# Fitting a nanobody to a peptidase M15B domain

The target is a peptidase M15B domain-containing protein from Bacillota, and the sequence used here may be just one domain of it.

The site combines a helical face (Glu55, Asn58, Ala59, Arg62), strands (Glu15, Tyr17, Arg19) and loops (Tyr10, Glu11, Tyr27, Tyr29, Val117). The binder is a 113-residue nanobody, and numbering runs sequentially along each chain. All structures and outcomes here are computed predictions, not measurements.

Target sequence: MTKIIVDNVYENTLETYYRSEDDTMPYVYGNTMRVKEFRGSSRSSVLWTTNAAMEAWNATRRTYGSPIPFRYAFKRIWEGGHGRQSQHYAGVSFDVGQSLSQSQRNRIWNVANDLGVWSYVEPQYMTPTWDGVSLKKYSST

Starting nanobody: DVQLVESGGGLVQPGGSLRLSCAASESKALKGSVAWYRQGPGEQRELVAVIDLLDLTYYADSVKGRFTISRDNAKNMVYLLMSNLRPEDTAVYYCNRGRRKPWGQGTQVTVSS

Predicted starting complex, target first:
Amino acid sequence: MTKIIVDNVYENTLETYYRSEDDTMPYVYGNTMRVKEFRGSSRSSVLWTTNAAMEAWNATRRTYGSPIPFRYAFKRIWEGGHGRQSQHYAGVSFDVGQSLSQSQRNRIWNVANDLGVWSYVEPQYMTPTWDGVSLKKYSST
Amino acid sequence: DVQLVESGGGLVQPGGSLRLSCAASESKALKGSVAWYRQGPGEQRELVAVIDLLDLTYYADSVKGRFTISRDNAKNMVYLLMSNLRPEDTAVYYCNRGRRKPWGQGTQVTVSS
Repeated sequence: MTKIIVDNVYENTLETYYRSEDDTMPYVYGNTMRVKEFRGSSRSSVLWTTNAAMEAWNATRRTYGSPIPFRYAFKRIWEGGHGRQSQHYAGVSFDVGQSLSQSQRNRIWNVANDLGVWSYVEPQYMTPTWDGVSLKKYSST
Repeated sequence: DVQLVESGGGLVQPGGSLRLSCAASESKALKGSVAWYRQGPGEQRELVAVIDLLDLTYYADSVKGRFTISRDNAKNMVYLLMSNLRPEDTAVYYCNRGRRKPWGQGTQVTVSS
């Protein structure tokens, strides 16, 4: 069983889940994201996300219409703490699409950018050696 | 922890319609995505429909074109309109967010002549 922590940004609570690697991630609907797919290349014993980020992901993944490989997710935590107060400034950054072609990554970028559900989608021109797409969803209220 | 409460189930003939309702014990609980699930006798719970944070909708193939999920922000409600019901739609229906426990009591839908 893999431990998963979800910052529920609407209720200002932390939720803990224990799910097998073949089960779906919390706040994912349908078979669009298993735990092992979200883990990607991460070796962390604990996975962390927010419900806001998972919902932005659902919209992006369903609009794109094809699998998007995960490399890993970064937990963004306000410096100086890990309490409930710090969660108001925390978020996640998803690094995705590394095994895809540049054309496919451009489509993912355009979908994510056009949906307007992410706090920041890293511009392609900022990273000319970039081999993935960075999708950021901040937890600020 | 906020609970979602299901209502609107009943007995209906094949081809009939029902509208299920999903209410929250606190109004803030319906700000994000909400999903309907169903569980038939001896079956695992399955996803039926989702309305996401953008009000985009997703449906299981078995109900696509017959069921409609919607949100009413004025009433703070999520609905599942079920049309052209079939005996196979007989189940306890639940609304939920992220498959959080505990599940609600659900609402029974029975499609029988």

## CDR1, CDR2 and the target's loops

What does Lys28Arg do in CDR1, where the lysine only grazes target Tyr10? The modelled interface stays about the same, so the starting design is kept. Arginine rests against Tyr10 and hydrogen-bonds to its backbone, but two contacts elsewhere disappear, perhaps cancelling the gain.

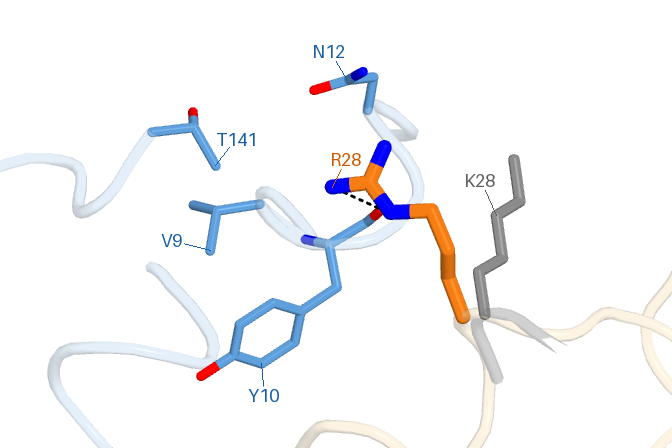
Lys28Arg near target Tyr10 and Asn12, with the old side chain gray, the new one orange and target residues blue. Throughout, dashed lines are the polar contacts of just the one model drawn; the description keeps to bonds found in a majority of the models.

How about Asp52Glu in CDR2, where the aspartate hardly reaches target Ala59? The modelled interface improves, making this mutant the best design so far. Glutamate hydrogen-bonds to target Asn58 and forms a salt bridge with Arg62. Its extra carbon probably brings the same negative charge within reach of both.

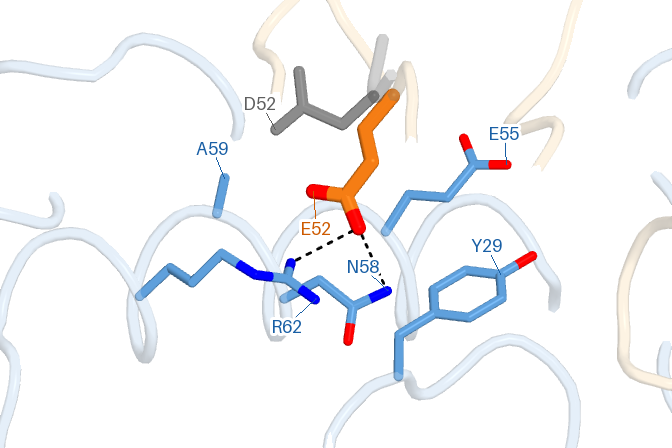
Asp52Glu with target Asn58, Ala59 and Arg62.

Is there room in CDR2 for Leu53Phe and Leu56Phe? Leu53 lies against target Glu55 and Val117, while Leu56 brushes Ala59 and Leu115. The pair makes the modelled interface deteriorate and is dropped. Phe56 settles onto Ala59 and Leu115, but Phe53 trades its partners for Tyr10. That displacement may be the cost, though neither replacement is tested alone.

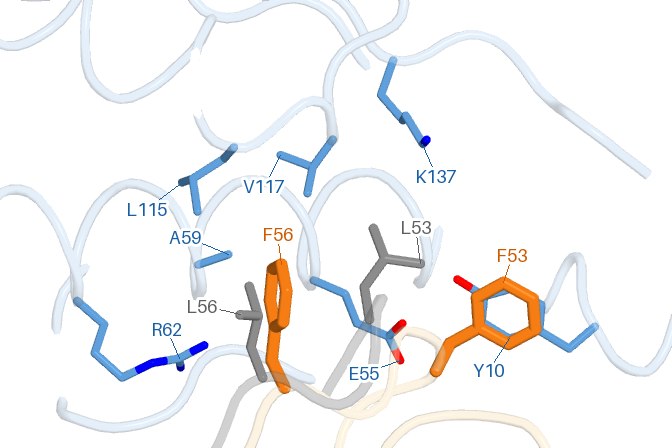
Leu53Phe and Leu56Phe among target Tyr10, Glu55, Ala59, Leu115 and Val117.

What happens with Lys31Val, Val50Ile and Gly98Tyr, one in each CDR? Lys31 touches target Tyr10, Val50 touches Tyr29, and the Gly98 backbone hydrogen-bonds to Arg19 and Tyr29. The modelled interface deteriorates sharply, and all three are discarded. No reliable binding arrangement is predicted. A tyrosine might crowd the glycine's close backbone approach, but any of the three could contribute.

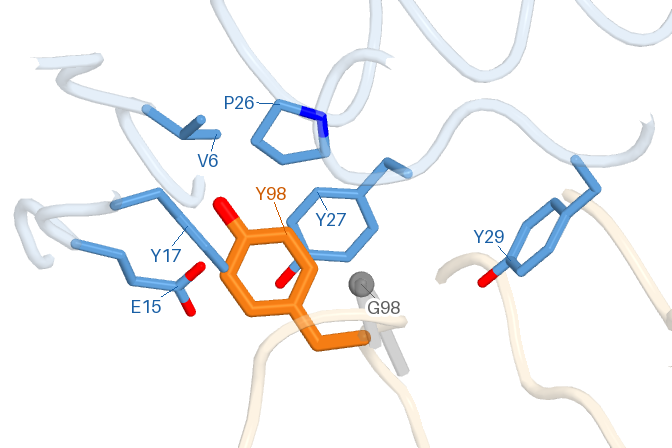
Gly98Tyr, laid onto the earlier design's pose, near target Tyr17, Tyr27 and Tyr29.

Can CDR1 take Gly32Trp with Ser33Asp? Gly32 skims target Tyr10 and Glu55, and Ser33 hydrogen-bonds to Tyr29 and Glu55. Again the modelled interface deteriorates badly, and neither is kept. The prediction finds no convincing placement for the nanobody. Tryptophan's bulk and aspartate's repulsion of Glu55 are both plausible causes.

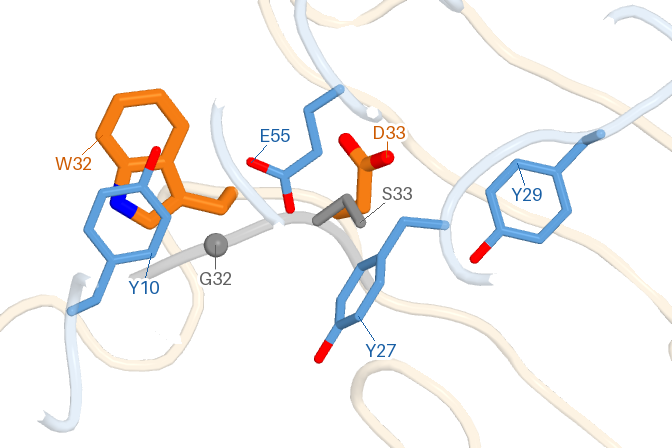
Ser33Asp and Gly32Trp with target Tyr10, Tyr29 and Glu55.

## Around the target's Glu55

What if Lys28Arg is paired with Leu53Ile? Lys28 now has no consistent partner, and Leu53 still meets target Glu55 and Val117. This time the modelled interface improves, and both replacements carry forward. Arg28 leans on target Glu11, while Ile53 keeps leucine's partners. Since Lys28Arg alone made little difference earlier, isoleucine's branching may be what helps, although the contacts do not show how.

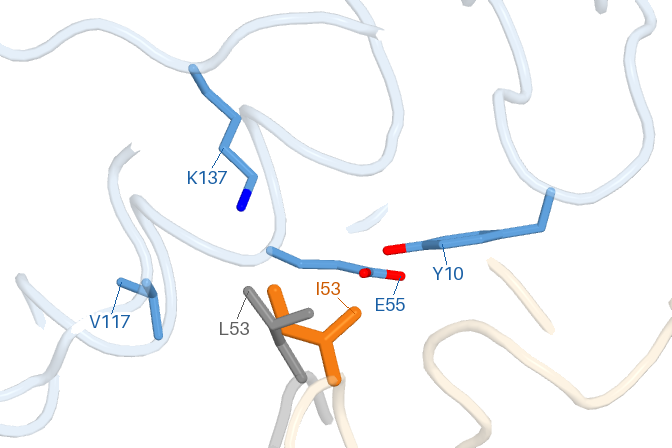
Leu53Ile beside target Glu55 and Val117.

Where do Glu52Asp and Ile53Phe lead? Glu52 hydrogen-bonds to target Asn58, and Ile53 covers Glu55 and Val117. The result is a large deterioration in the modelled interface, so Glu52 and Ile53 stay. Phe53 touches target Glu55, Ala56 and Val117, but Asp52 loses the bond to Asn58. Shorter reach probably matters, and the ring may also fit poorly.

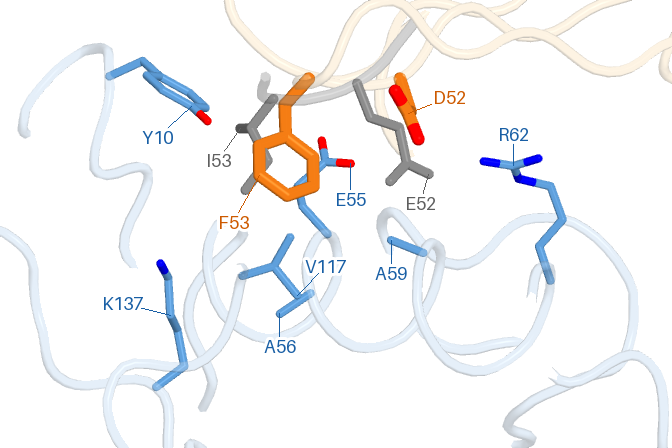
Ile53Phe and Glu52Asp with target Glu55, Ala56, Ala59, Arg62 and Val117.

Does the added methyl group of Ser33Thr matter, given serine's hydrogen bonds to target Tyr29 and Glu55? It does: the modelled interface deteriorates, and serine remains. Threonine keeps the backbone bond to Glu55 but loses both side-chain bonds. In this setting, the methyl may turn the hydroxyl away from its partners.

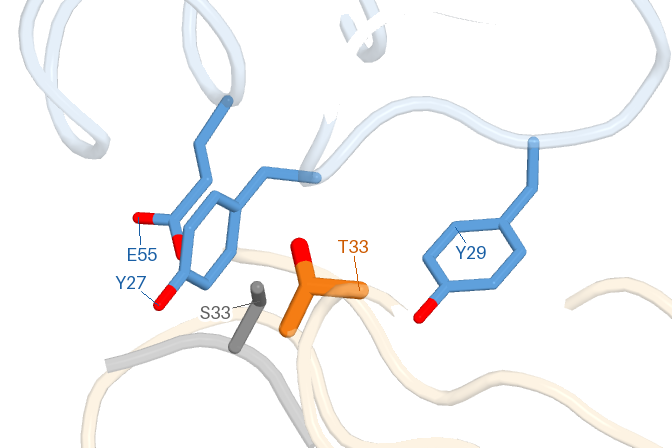
Ser33Thr near target Tyr27, Tyr29 and Glu55.

## CDR2 and CDR3, from helix to strands

What comes of combining Leu56Phe with Arg99Asp and Arg100Ala in CDR3? Leu56 rests on target Ala59. Arg99 bonds to target Asp23 and Thr24 but sits near the similarly charged Arg19, while Arg100 pairs with Glu15 and touches Tyr17. The modelled interface improves, and all three join the best design so far.

Phe56 spans target Ala59 and Arg62, Asp99 forms a salt bridge with Arg19, and Ala100 still touches Glu15. Turning repulsion into attraction could outweigh the lost arginine bonds, but the credit belongs to the set.

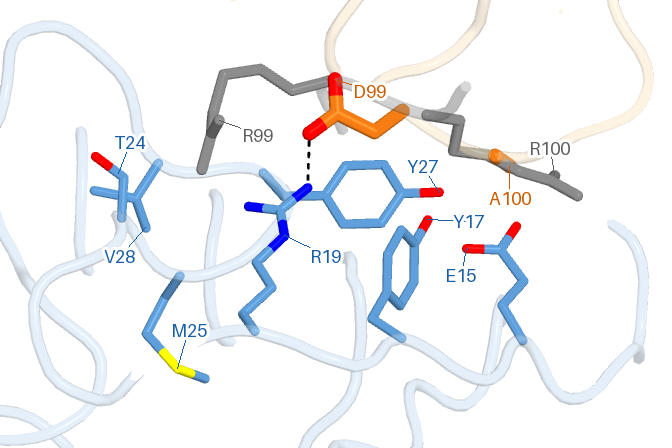
Arg99Asp and Arg100Ala with target Glu15, Tyr17, Arg19 and Thr24.

How does a mutant with Ile53Leu, Tyr58Ile and Asp99Asn fare? Ile53 contacts target Glu55, Ala59 and Val117, Tyr58 in CDR2 covers Tyr29 and Gly30, and Asp99 pairs with Arg19. Its modelled interface deteriorates heavily, and it is set aside. Leu53 only brushes target Tyr10, Ile58 shifts to Arg62, and Asn99 has a backbone hydrogen bond to Arg19 in place of the salt bridge. Glu52 also loses target Asn58, suggesting a broad rearrangement.

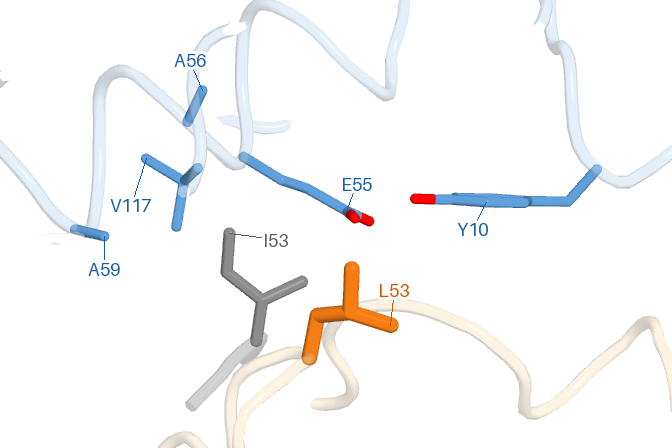
Ile53Leu among target Tyr10, Glu55, Ala59 and Val117.

## Beside the target's Tyr29 and Arg62

Will CDR2 accommodate Val50Phe and Thr57Asp? Val50 sits against target Tyr29, and Thr57 lightly touches Arg62. The modelled interface deteriorates steeply, ruling out the pair. No dependable complex emerges. Aspartate could in principle suit Arg62, so crowding by phenylalanine is a reasonable but unproven explanation.

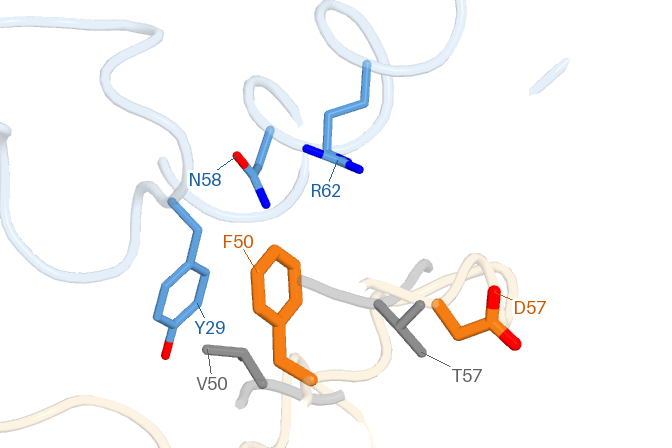
Val50Phe and Thr57Asp with target Tyr29, Asn58 and Arg62.

What about Val50Ile alone, adding one carbon at that contact with target Tyr29? Even this makes the modelled interface deteriorate greatly, so valine stays. Ile50 touches target Tyr29 and Arg62, but binder Glu52 loses its contact with Tyr29. The space appears sized for valine, which fits both earlier mutants enlarged at this position.

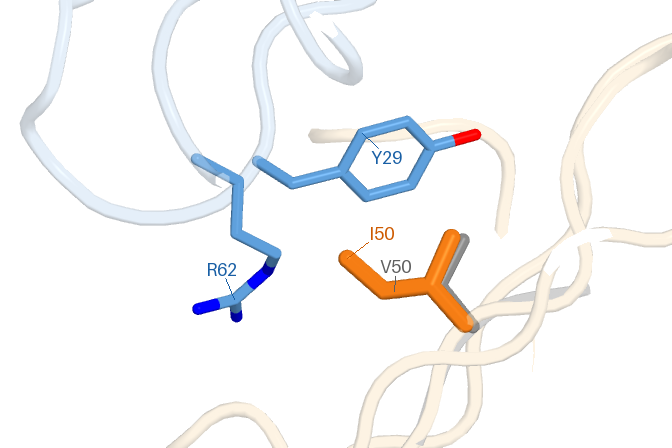
Val50Ile near target Tyr29 and Arg62, with the old binder laid onto the new pose.

What follows from restoring two starting residues through Glu52Asp and Asp99Arg? Glu52 engages target Tyr29, Asn58 and Arg62, while Asp99 pairs with Arg19. A severe deterioration of the modelled interface follows, and neither is retained. The nanobody cannot be placed with confidence, plausibly because the mutant disrupts two salt bridges and puts a positive charge back beside Arg19.

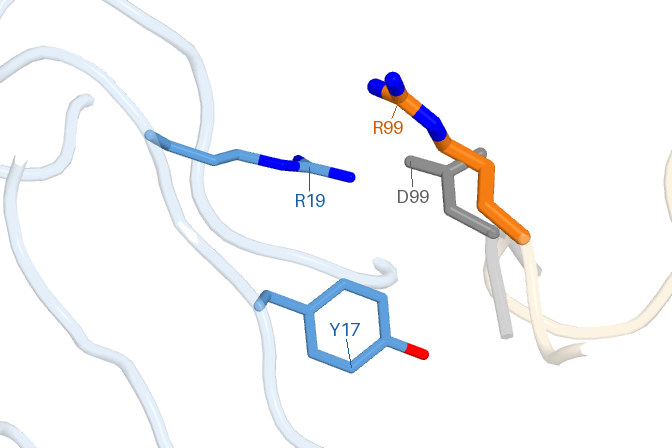
Asp99Arg with target Tyr17 and Arg19.

## The rim of the site

Do the conservative replacements Arg28Lys, Ser33Thr and Phe56Tyr add up to anything? Arg28 grazes target Tyr10 and Glu11, Ser33 touches Tyr29 and bonds through its backbone to Glu55, and Phe56 lies on Ala59 and Arg62. The modelled interface holds roughly level, and the best design so far stands. Lys28 meets target Glu11, Tyr56 hydrogen-bonds to Thr63, and Thr33 now makes a side-chain bond to Glu55. Threonine's effect may depend on its surroundings, or the other replacements may offset it.

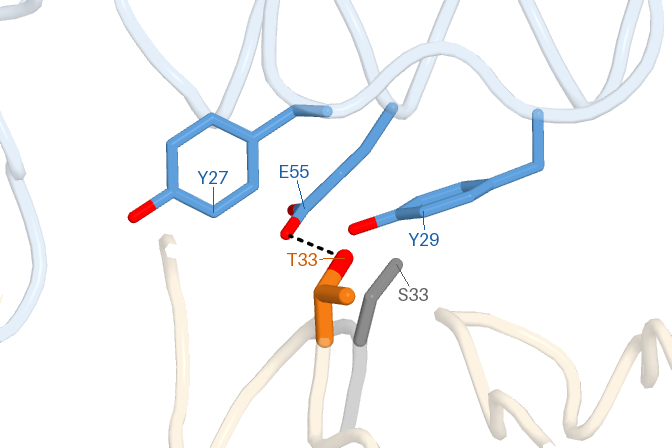
Ser33Thr with target Tyr27, Tyr29 and Glu55.

Can Lys101Glu matter when this CDR3 lysine has no persistent target contact? The modelled interface improves, and the replacement is kept. Glutamate finds no regular partner either, so contacts do not explain the gain. An effect on loop shape or overall charge is possible.

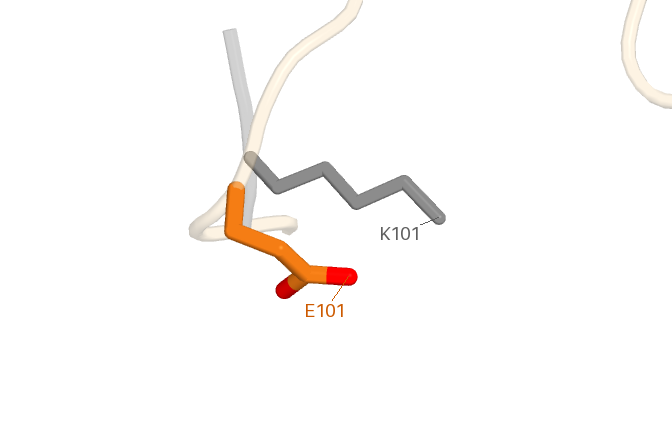
Lys101Glu, with no target residue close enough to draw.

## What this target wants

That mutant is the best overall, carrying Lys28Arg, Asp52Glu, Leu53Ile, Leu56Phe, Arg99Asp, Arg100Ala and Lys101Glu. Its modelled interface is far better than the starting one and is predicted with confidence.

Final nanobody: DVQLVESGGGLVQPGGSLRLSCAASESRALKGSVAWYRQGPGEQRELVAVIEILDFTYYADSVKGRFTISRDNAKNMVYLLMSNLRPEDTAVYYCNRGDAEPWGQGTQVTVSS

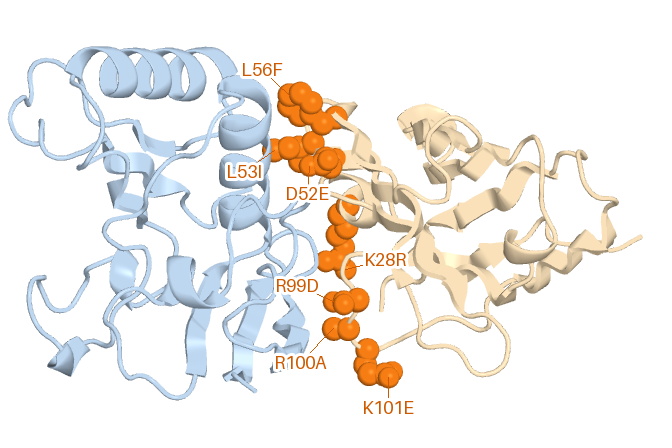
The final complex, with the target pale blue, the binder pale orange and side chains that differ from the start as orange spheres.

The predictions favor well-placed acidic side chains: binder Glu52 reaching target Asn58 and Arg62, and probably Asp99 facing Arg19. Binder Arg97 supplies the opposite charge for target Glu11 throughout the comparison of start and finish. Glutamate is also preferred at binder position 101, for reasons that remain unclear.

For packing, they favor binder Val50 and Tyr58 against target Tyr29, Ile53 against Glu55, Ala59 and Val117, and an aromatic ring at 56 over Ala59. Small residues look safest at binder positions 32, 33 and 98, with Ser33 and Gly98 bonding through their backbones.

The clearest things to avoid in these models are enlarging binder Val50 and shortening Glu52. Phenylalanine at 53, aspartate at 33 and a return to arginine at 99 also look unfavorable, though that evidence comes only from combined replacements.